Design review of a minibinder against a bacterial flavin reductase like domain-containing protein

The target surface covered by the binder consisted mostly of beta strands and their adjoining loops, mixing hydrophobic side chains with polar ones. It belonged to a bacterial flavin reductase like domain-containing protein.

Target sequence: MGHFVTGVTVITTKDRAGSAFGLTANAFASLSLDPPLVLVCIDKSVQCYSCFEESKLFAANILSEEQEEISKRFATKGIEKFAGLEWRISEHGLALLNGAIGCIECKIVQVHDGGDHTIMVGEILRAAASGDRPLLFFQGKYYRLP

Starting binder, 85 residues: SDKLAILEILLFIFKQGLYIVPNPELRKIILKLVKERWTDEAIDKAFKKYGYTEEEADRFKKRYDEMMDELEEDAEDDEDDEDDN

Folding the sequences together gives this model.
């Protein structure tokens, strides 16, 4: 047993006009318990990269085992990612995906250069947990808890 | 409350582990940042602050050490995959 099974997270943000954007995260991790910090790695080439700089906000949507198609959708360029989904706008103006087992809204408080990615450190502003059966990912494939 | 929900989510994220990061240099930076913050003392302090038992903190520290060892091993394998030893 030398391999980690991980959860799957969709990161959402917004542009200056308030339009929602999102992507399936390559890396998302808890960084600090107090203050409550997380980090996310954002590919510098993504279309919505400037939205992180403009809004200084993101939400992390921790996907349920029922949301494999959402994970694939937000990992695919050139499609209407939000079309046909159930989602809502939070009080911070961020898209929250219905059905996620957890949603975290963050303000970006630090950035670190990671080459072709930027590590963005978010301080949690609000969090909600609403399920216990996550979508799992291991070696390019999706799984569910037994 | 919001503070309890935040802690529960942070612990949930941690129990699920870090996502696999394809860039080895990025993985090294992330591991360094996490190690700087998740010391034994910091874990004990946070668990005590939020009402968890010492036994729960010890179990978490053990799980954390195992996860970090595997993440460090994966990062080294990506860069140093020769038969050195």
């Amino acid at each position: 047993m030398g391999h980690f099974v991980t959860g799957v997270t969709v990161i959402t943000t917004k542009d200056r006009a308030g339009s929602a954007f999102g992507l399936t995260a390559n890396a998302f991790a808890s960084l600090s318990l107090d203050p409550p910090l997380v980090l996310v790695c954002i590919d510098k080439s993504v279309q919505c990269y400037s939205c992180f700089e403009e809004s200084k906000l993101f939400a992390a949507n921790i996907l349920s085992e029922e949301q494999e198609e959402i994970s694939k959708r937000f990992a695919t360029k050139g499609i209407e990612k939000f079309a046909g989904l159930e989602w809502r706008i939070s009080e911070h103006g961020l898209a929250l995906l219905n059905g996620a087992i957890g949603c975290i809204e963050c303000k970006i408080v630090q950035v670190h250069d990671g080459g072709d990615h930027t590590i963005m450190v978010g301080e949690i502003l609000r969090a909600a947990a609403s399920g216990d059966r996550p979508l799992l990912f291991f070696q390019g494939k999706y799984y569910r808890l037994p | 409350s919001d503070k309890l929900a935040i802690l529960e989510i942070l612990l949930f994220i941690f129990k699920q582990g870090l996502y696999i990061v394809p860039n080895p240099e990025l993985r090294k930076i992330i591991l360094k940042l996490v190690k700087e913050r998740w010391t034994d003392e910091a874990i004990d302090k946070a668990f005590k602050k939020y009402g968890y038992t010492e036994e729960e903190a010890d179990r978490f520290k053990k799980r954390y050490d195992e996860m970090m060892d595997e993440l460090e091993e994966d990062a080294e394998d990506d860069e140093d995959d020769e038969d050195d030893n």

All structures here were predicted, and every binding outcome was computed from their interfaces rather than measured. Each design was made from the running best, and residues are the binder's unless marked as the target's.

1. The predicted effect of swapping Arg37 to Tyr was to strengthen binding. The starting binder could not be placed reliably on the target. Tyr37, in helix 2, lay against target Leu31, Ser32 and Leu37 and hydrogen-bonded to target Gln110. Its ring probably suited the leucines while its hydroxyl reached a polar partner. This design became the running best.

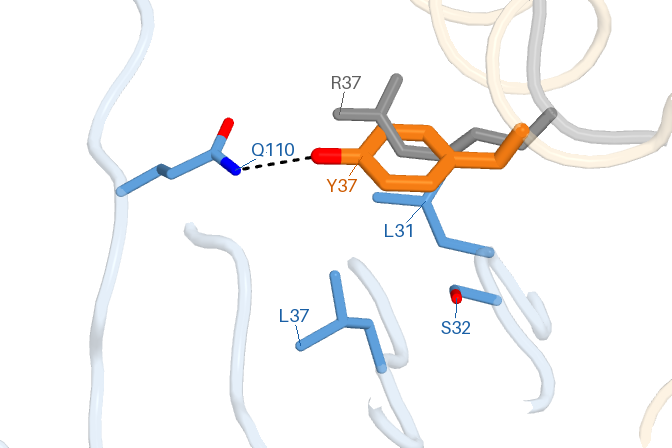
Arg37 to Tyr beside target Leu31, Ser32, Leu37 and Gln110, with the old side chain gray, the new one orange and target residues blue. The close-ups each come from a single predicted structure, whose polar contacts are dashed; the text counts only contacts that most of the models share.

2. With Leu7 to Phe and Tyr19 to Phe in place, the binder was predicted to outbind the running best by far. Position 7, in helix 1, stayed against target Leu33, while loop residue 19 grazed target Thr6 and now also Phe4. Pro22 gained contact with target His117. Better hydrophobic packing may have contributed, but neither swap was isolated. Both were carried forward.

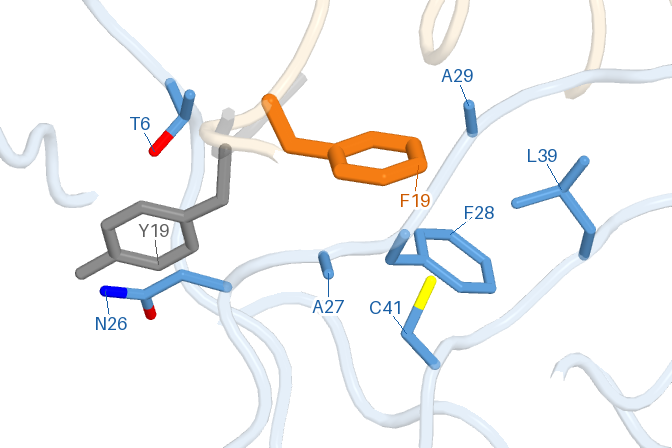
Tyr19 to Phe, with target Thr6, Ala27, Phe28 and Ala29.

3. Ile13 to Lys and Asp74 to Ser brought a predicted loss in binding. Ile13, in helix 1, had nestled among target Phe28, Ala29, Ser30, Ile62 and Ile104, whereas lysine only brushed Ser30 and Ile62. In helix 4, serine gave up Asp74's contact with target Phe4 and its hydrogen bond to the target Gly2 backbone. A charge probably suited the hydrophobic patch poorly, though either swap could have been responsible. Neither was kept.

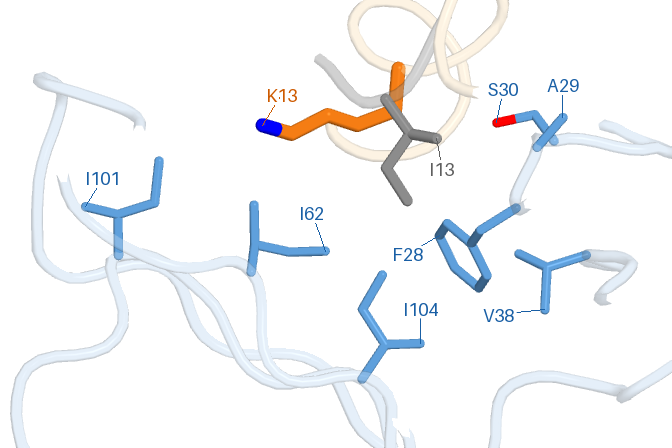
Ile13 to Lys, with target Phe28, Ala29, Ser30, Ile62 and Ile104.

4. Leu18 to Phe gave a binder predicted to be about as tight as the running best. This loop position went from no lasting contact to a glancing one with target Phe4, apparently too little to matter. Leu18 stayed.

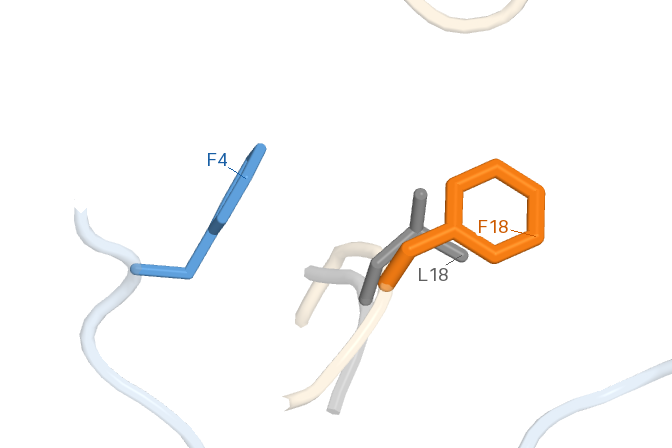
Leu18 to Phe, with target Phe4.

5. The binder bearing Leu10 to Met, Leu33 to His and Tyr37 to Trp fell far below the running best in predicted binding. It no longer had a dependable placement. Previously, Leu10 in helix 1 had covered target Ser30, Leu33, Pro36 and Ile124, and the binder's Leu33, in helix 2, had met target His112. Tryptophan is bulkier than tyrosine and lacks the hydroxyl that probably engaged target Gln110, but no single swap could be blamed. All were dropped.

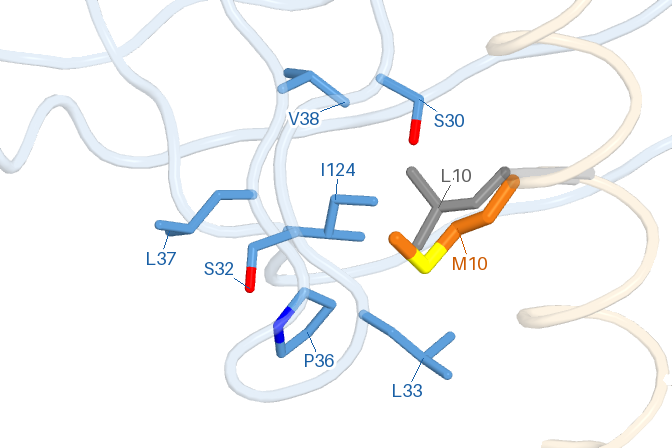
Leu10 to Met, with target Ser30, Leu33, Pro36 and Ile124.

6. For the Trp38 to Gln design, modelled binding persisted essentially unchanged. The loop tryptophan had spanned target Ser30 through Leu33 and hydrogen-bonded to the target Leu31 backbone, while glutamine met only target Ser32. New contacts elsewhere, including Leu11 and Phe60 with target Leu33, may have compensated. The running best stood.

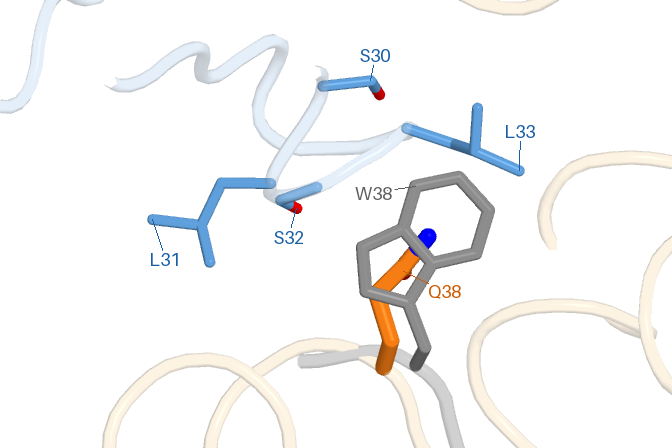
Trp38 to Gln, with target Ser30, Leu31, Ser32 and Leu33.

7. What Trp38 to Gln, Phe60 to Tyr and Glu70 to Gln did together was strengthen predicted binding. Gln38 this time retained the hydrogen bond to the target Leu31 backbone. In helix 4, Tyr60 reached target Leu33, where Phe60 had lacked a stable contact, and position 70 remained against target Phe4. Since Gln38 alone had been neutral, the gain probably required at least one helix 4 swap. All three were carried forward.

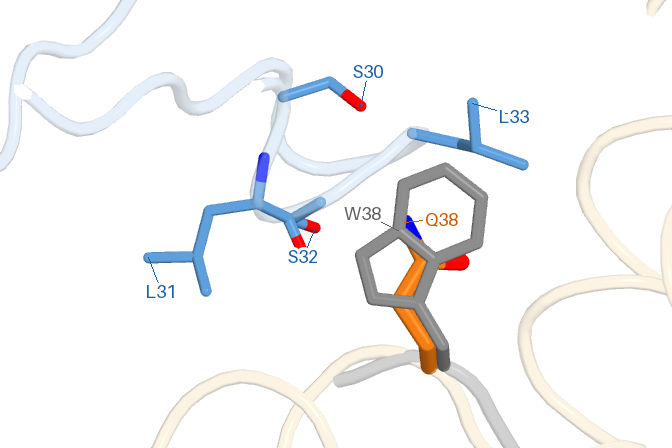
Trp38 to Gln, with the target stretch from Ser30 to Leu33.

8. With Val21 to Ile in place, the binder appeared to match the running best in predicted affinity. Neither loop side chain engaged the target consistently, so the extra carbon presumably had little to act on. Val21 was retained.

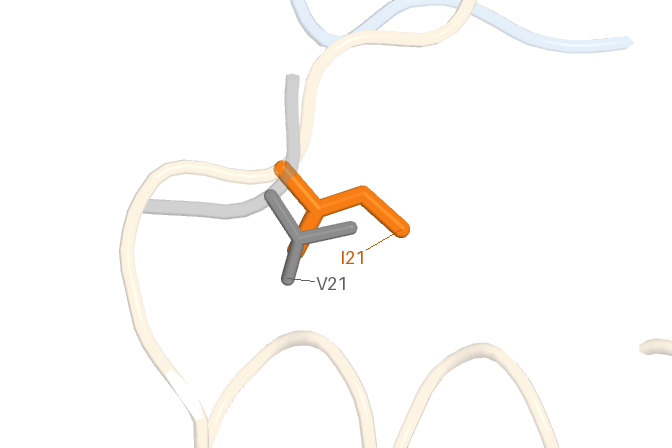
Val21 to Ile, with no target residue near enough to draw.

9. Asp2 to Gln, Phe14 to Gly and Ile29 to Lys made no appreciable difference to computed binding. Loop residue 2 gained a hydrogen bond to the target Ala127 backbone, and position 14, in helix 1, still only skimmed target Ser30. In helix 2, position 29 traded packing against target His112 and Ile119 for a hydrogen bond to the target Asp113 backbone. Gains and losses may have cancelled, and none of the swaps was kept.

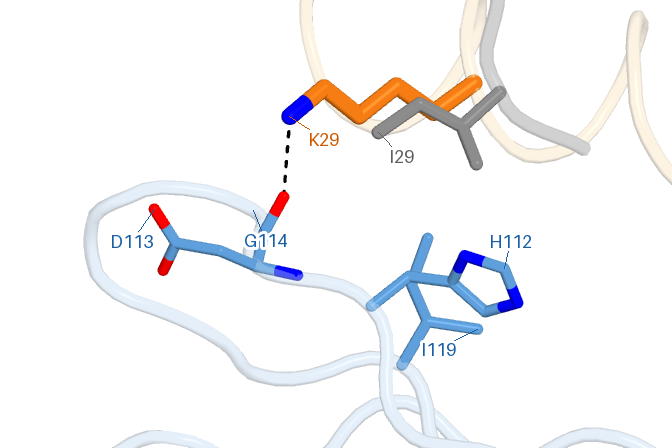
Ile29 to Lys, with target His112, Asp113, Gly114 and Ile119.

10. Ile9 to Met and Ile43 to Leu produced a binder predicted to be far looser than the running best. Met9, in helix 1, kept isoleucine's contacts with target Ile104 and Ala127 and added target Gly102, Ala128 and Ala129. Position 43, in helix 3, grazed target Leu33 either way. The contacts did not explain the loss, although flexible methionine may cost more to hold in place than branched isoleucine. Both swaps were discarded.

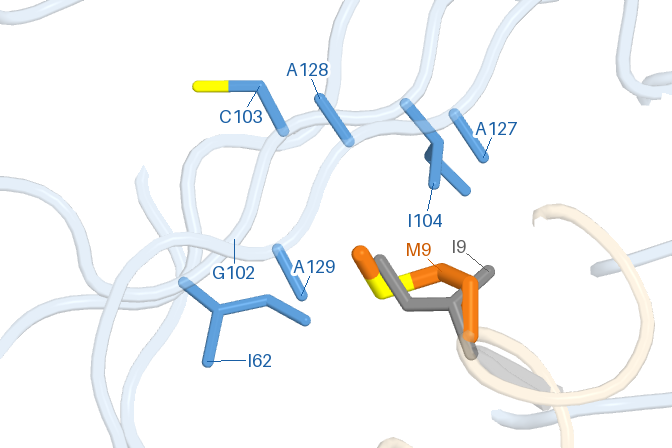
Ile9 to Met, with target Gly102, Ile104, Ala127, Ala128 and Ala129.

11. The binder bearing Phe7 to Leu, Phe14 to Thr and Tyr37 to Ser was predicted to underperform the running best by a wide margin. Leu7 made only light contact with target Leu33, and position 14 stayed marginal at target Ser30. Ser37 kept target Leu31 but lost target Ser32, Leu37 and the Gln110 hydrogen bond. Removing the rings at 7 and 37 probably left the target's leucines poorly covered, though the effects were not separated. The running best remained.

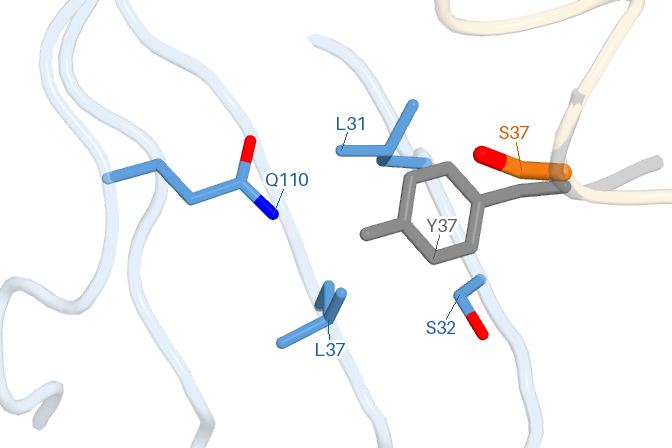
Tyr37 to Ser, with target Leu31, Ser32, Leu37 and Gln110.

12. For the design with Ile6 to Leu, Leu10 to Glu and Val34 to Ala, expected binding stayed about level. In helix 1, Leu6 kept target Pro36 but lost target Ile124. Glu10 still lay against target Leu33, Pro36 and Ile124, and it hydrogen-bonded to target Ser30 and the target Leu37 backbone, perhaps offsetting the cost of burying a charge. Position 34, in helix 2, brushed target Leu31 as before. None was adopted.

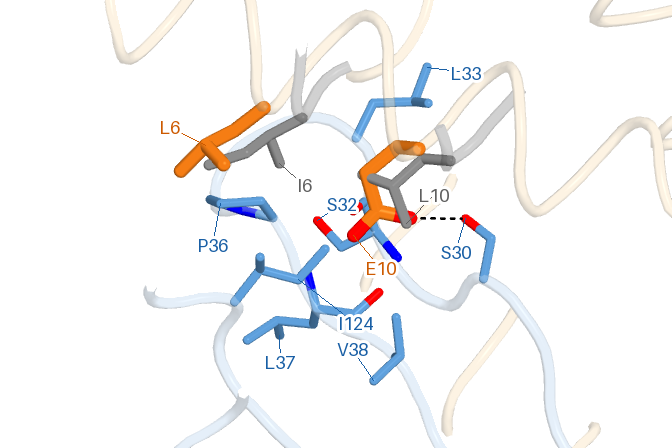
Leu10 to Glu and Ile6 to Leu, with target Ser30, Leu33, Pro36, Leu37 and Ile124.

13. Swapping Phe12 to Tyr left predicted binding much as it was. This helix 1 ring kept target Ile101 and lost target Ile62, suggesting that the site tolerated a hydroxyl without rewarding it. Phe12 stayed.

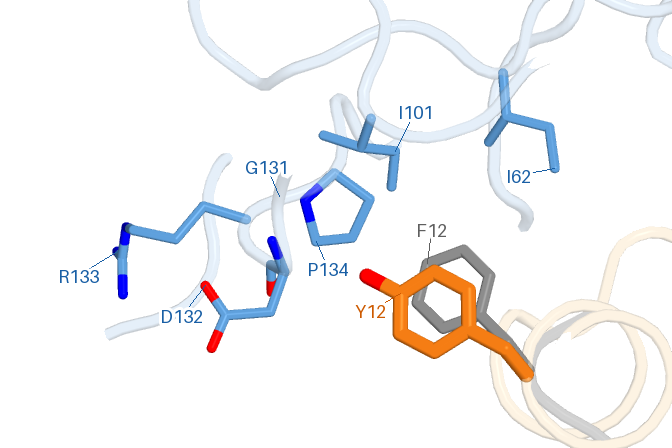
Phe12 to Tyr, with target Ile62, Ile101 and Pro134.

14. With Glu73 to Gln in place, the binder was predicted to match the running best. Neither residue at this helix 4 position held a target contact, so its charge probably mattered little. The swap was not kept.

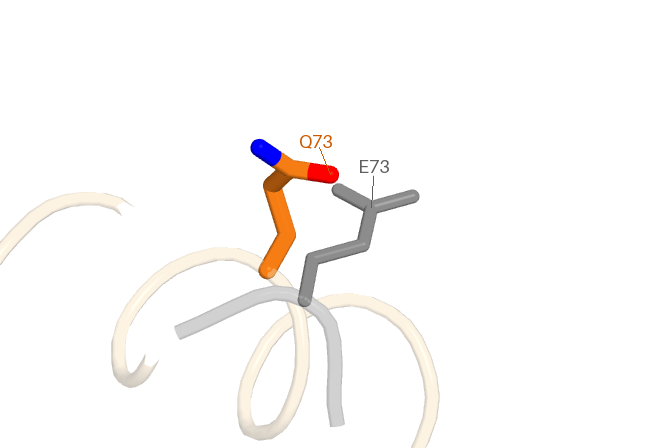
Glu73 to Gln, with no target residue close enough to show.

15. Leu18 to Val had little consequence for modelled binding. In the running best, loop residue Leu18 now rested on target Phe4, and valine did likewise, so a smaller hydrophobic group apparently sufficed. Leu18 was retained.

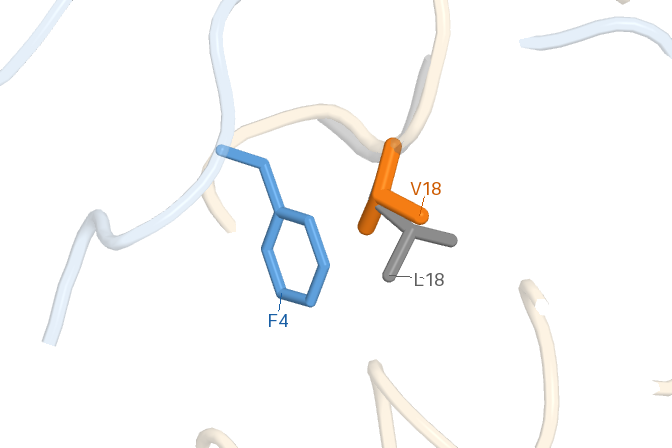
Leu18 to Val, with target Phe4.

16. Pro22 to Leu and Tyr60 to His yielded a binder predicted to be about as tight as the running best. Loop residue 22 lost target Ala27, Cys41 and His117, and position 60 lost target Leu33. New packing, including Ile30 on target Cys41 and Phe14 on target Leu33, may have made up the difference. Neither swap was carried forward.

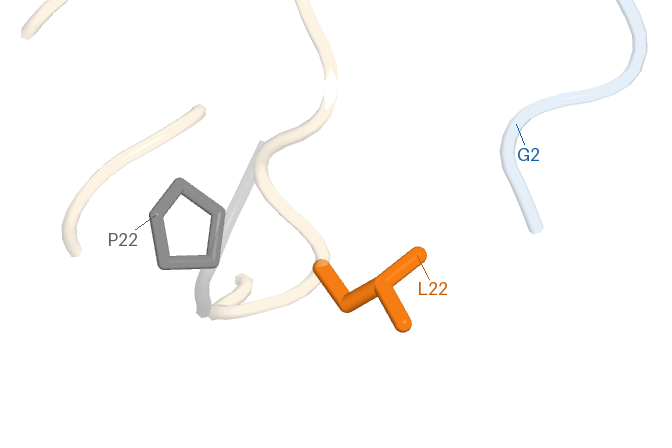
Pro22 to Leu, with the old binder laid onto the new pose and target Gly2 drawn.

The overall best was design 7, predicted to bind far better than the start. It carried Leu7 to Phe, Tyr19 to Phe, Arg37 to Tyr, Trp38 to Gln, Phe60 to Tyr and Glu70 to Gln.

Final sequence: SDKLAIFEILLFIFKQGLFIVPNPELRKIILKLVKEYQTDEAIDKAFKKYGYTEEEADRYKKRYDEMMDQLEEDAEDDEDDEDDN

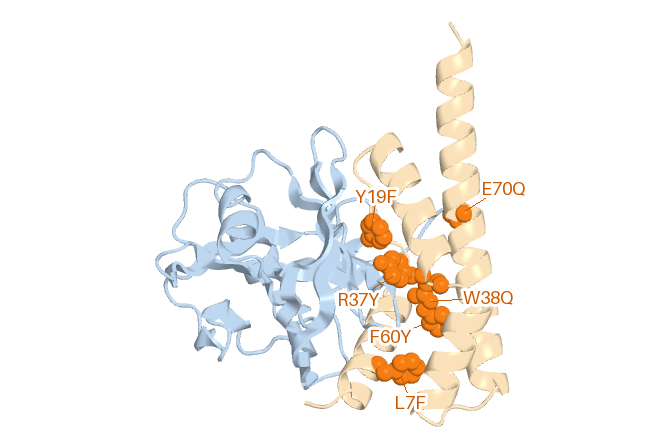
The whole final complex, with the target pale blue, the binder pale orange and side chains that differ from the start as orange spheres.

The predictions favored a largely hydrophobic face on helices 1 and 2. In helix 1, that meant aromatic Phe7 on target Leu33, branched Ile9 on target Ile104 and Ala127, and nonpolar Ile13 over target Phe28 through Ser30. In helix 2, Leu26, Ile29 and Ile30 surrounded target Ile119. The clearest single preference was tyrosine at 37, which combined packing on target Leu31 and Leu37 with a hydrogen bond to target Gln110.

Positions 18, 21 and 73 accepted conservative swaps, and charges at 10 and 29 were tolerated in designs where they found hydrogen bonds. The predictions disfavored designs with lysine at 13, methionine at 9, or serine or tryptophan at 37, although each of those swaps came with others that may have shared the blame.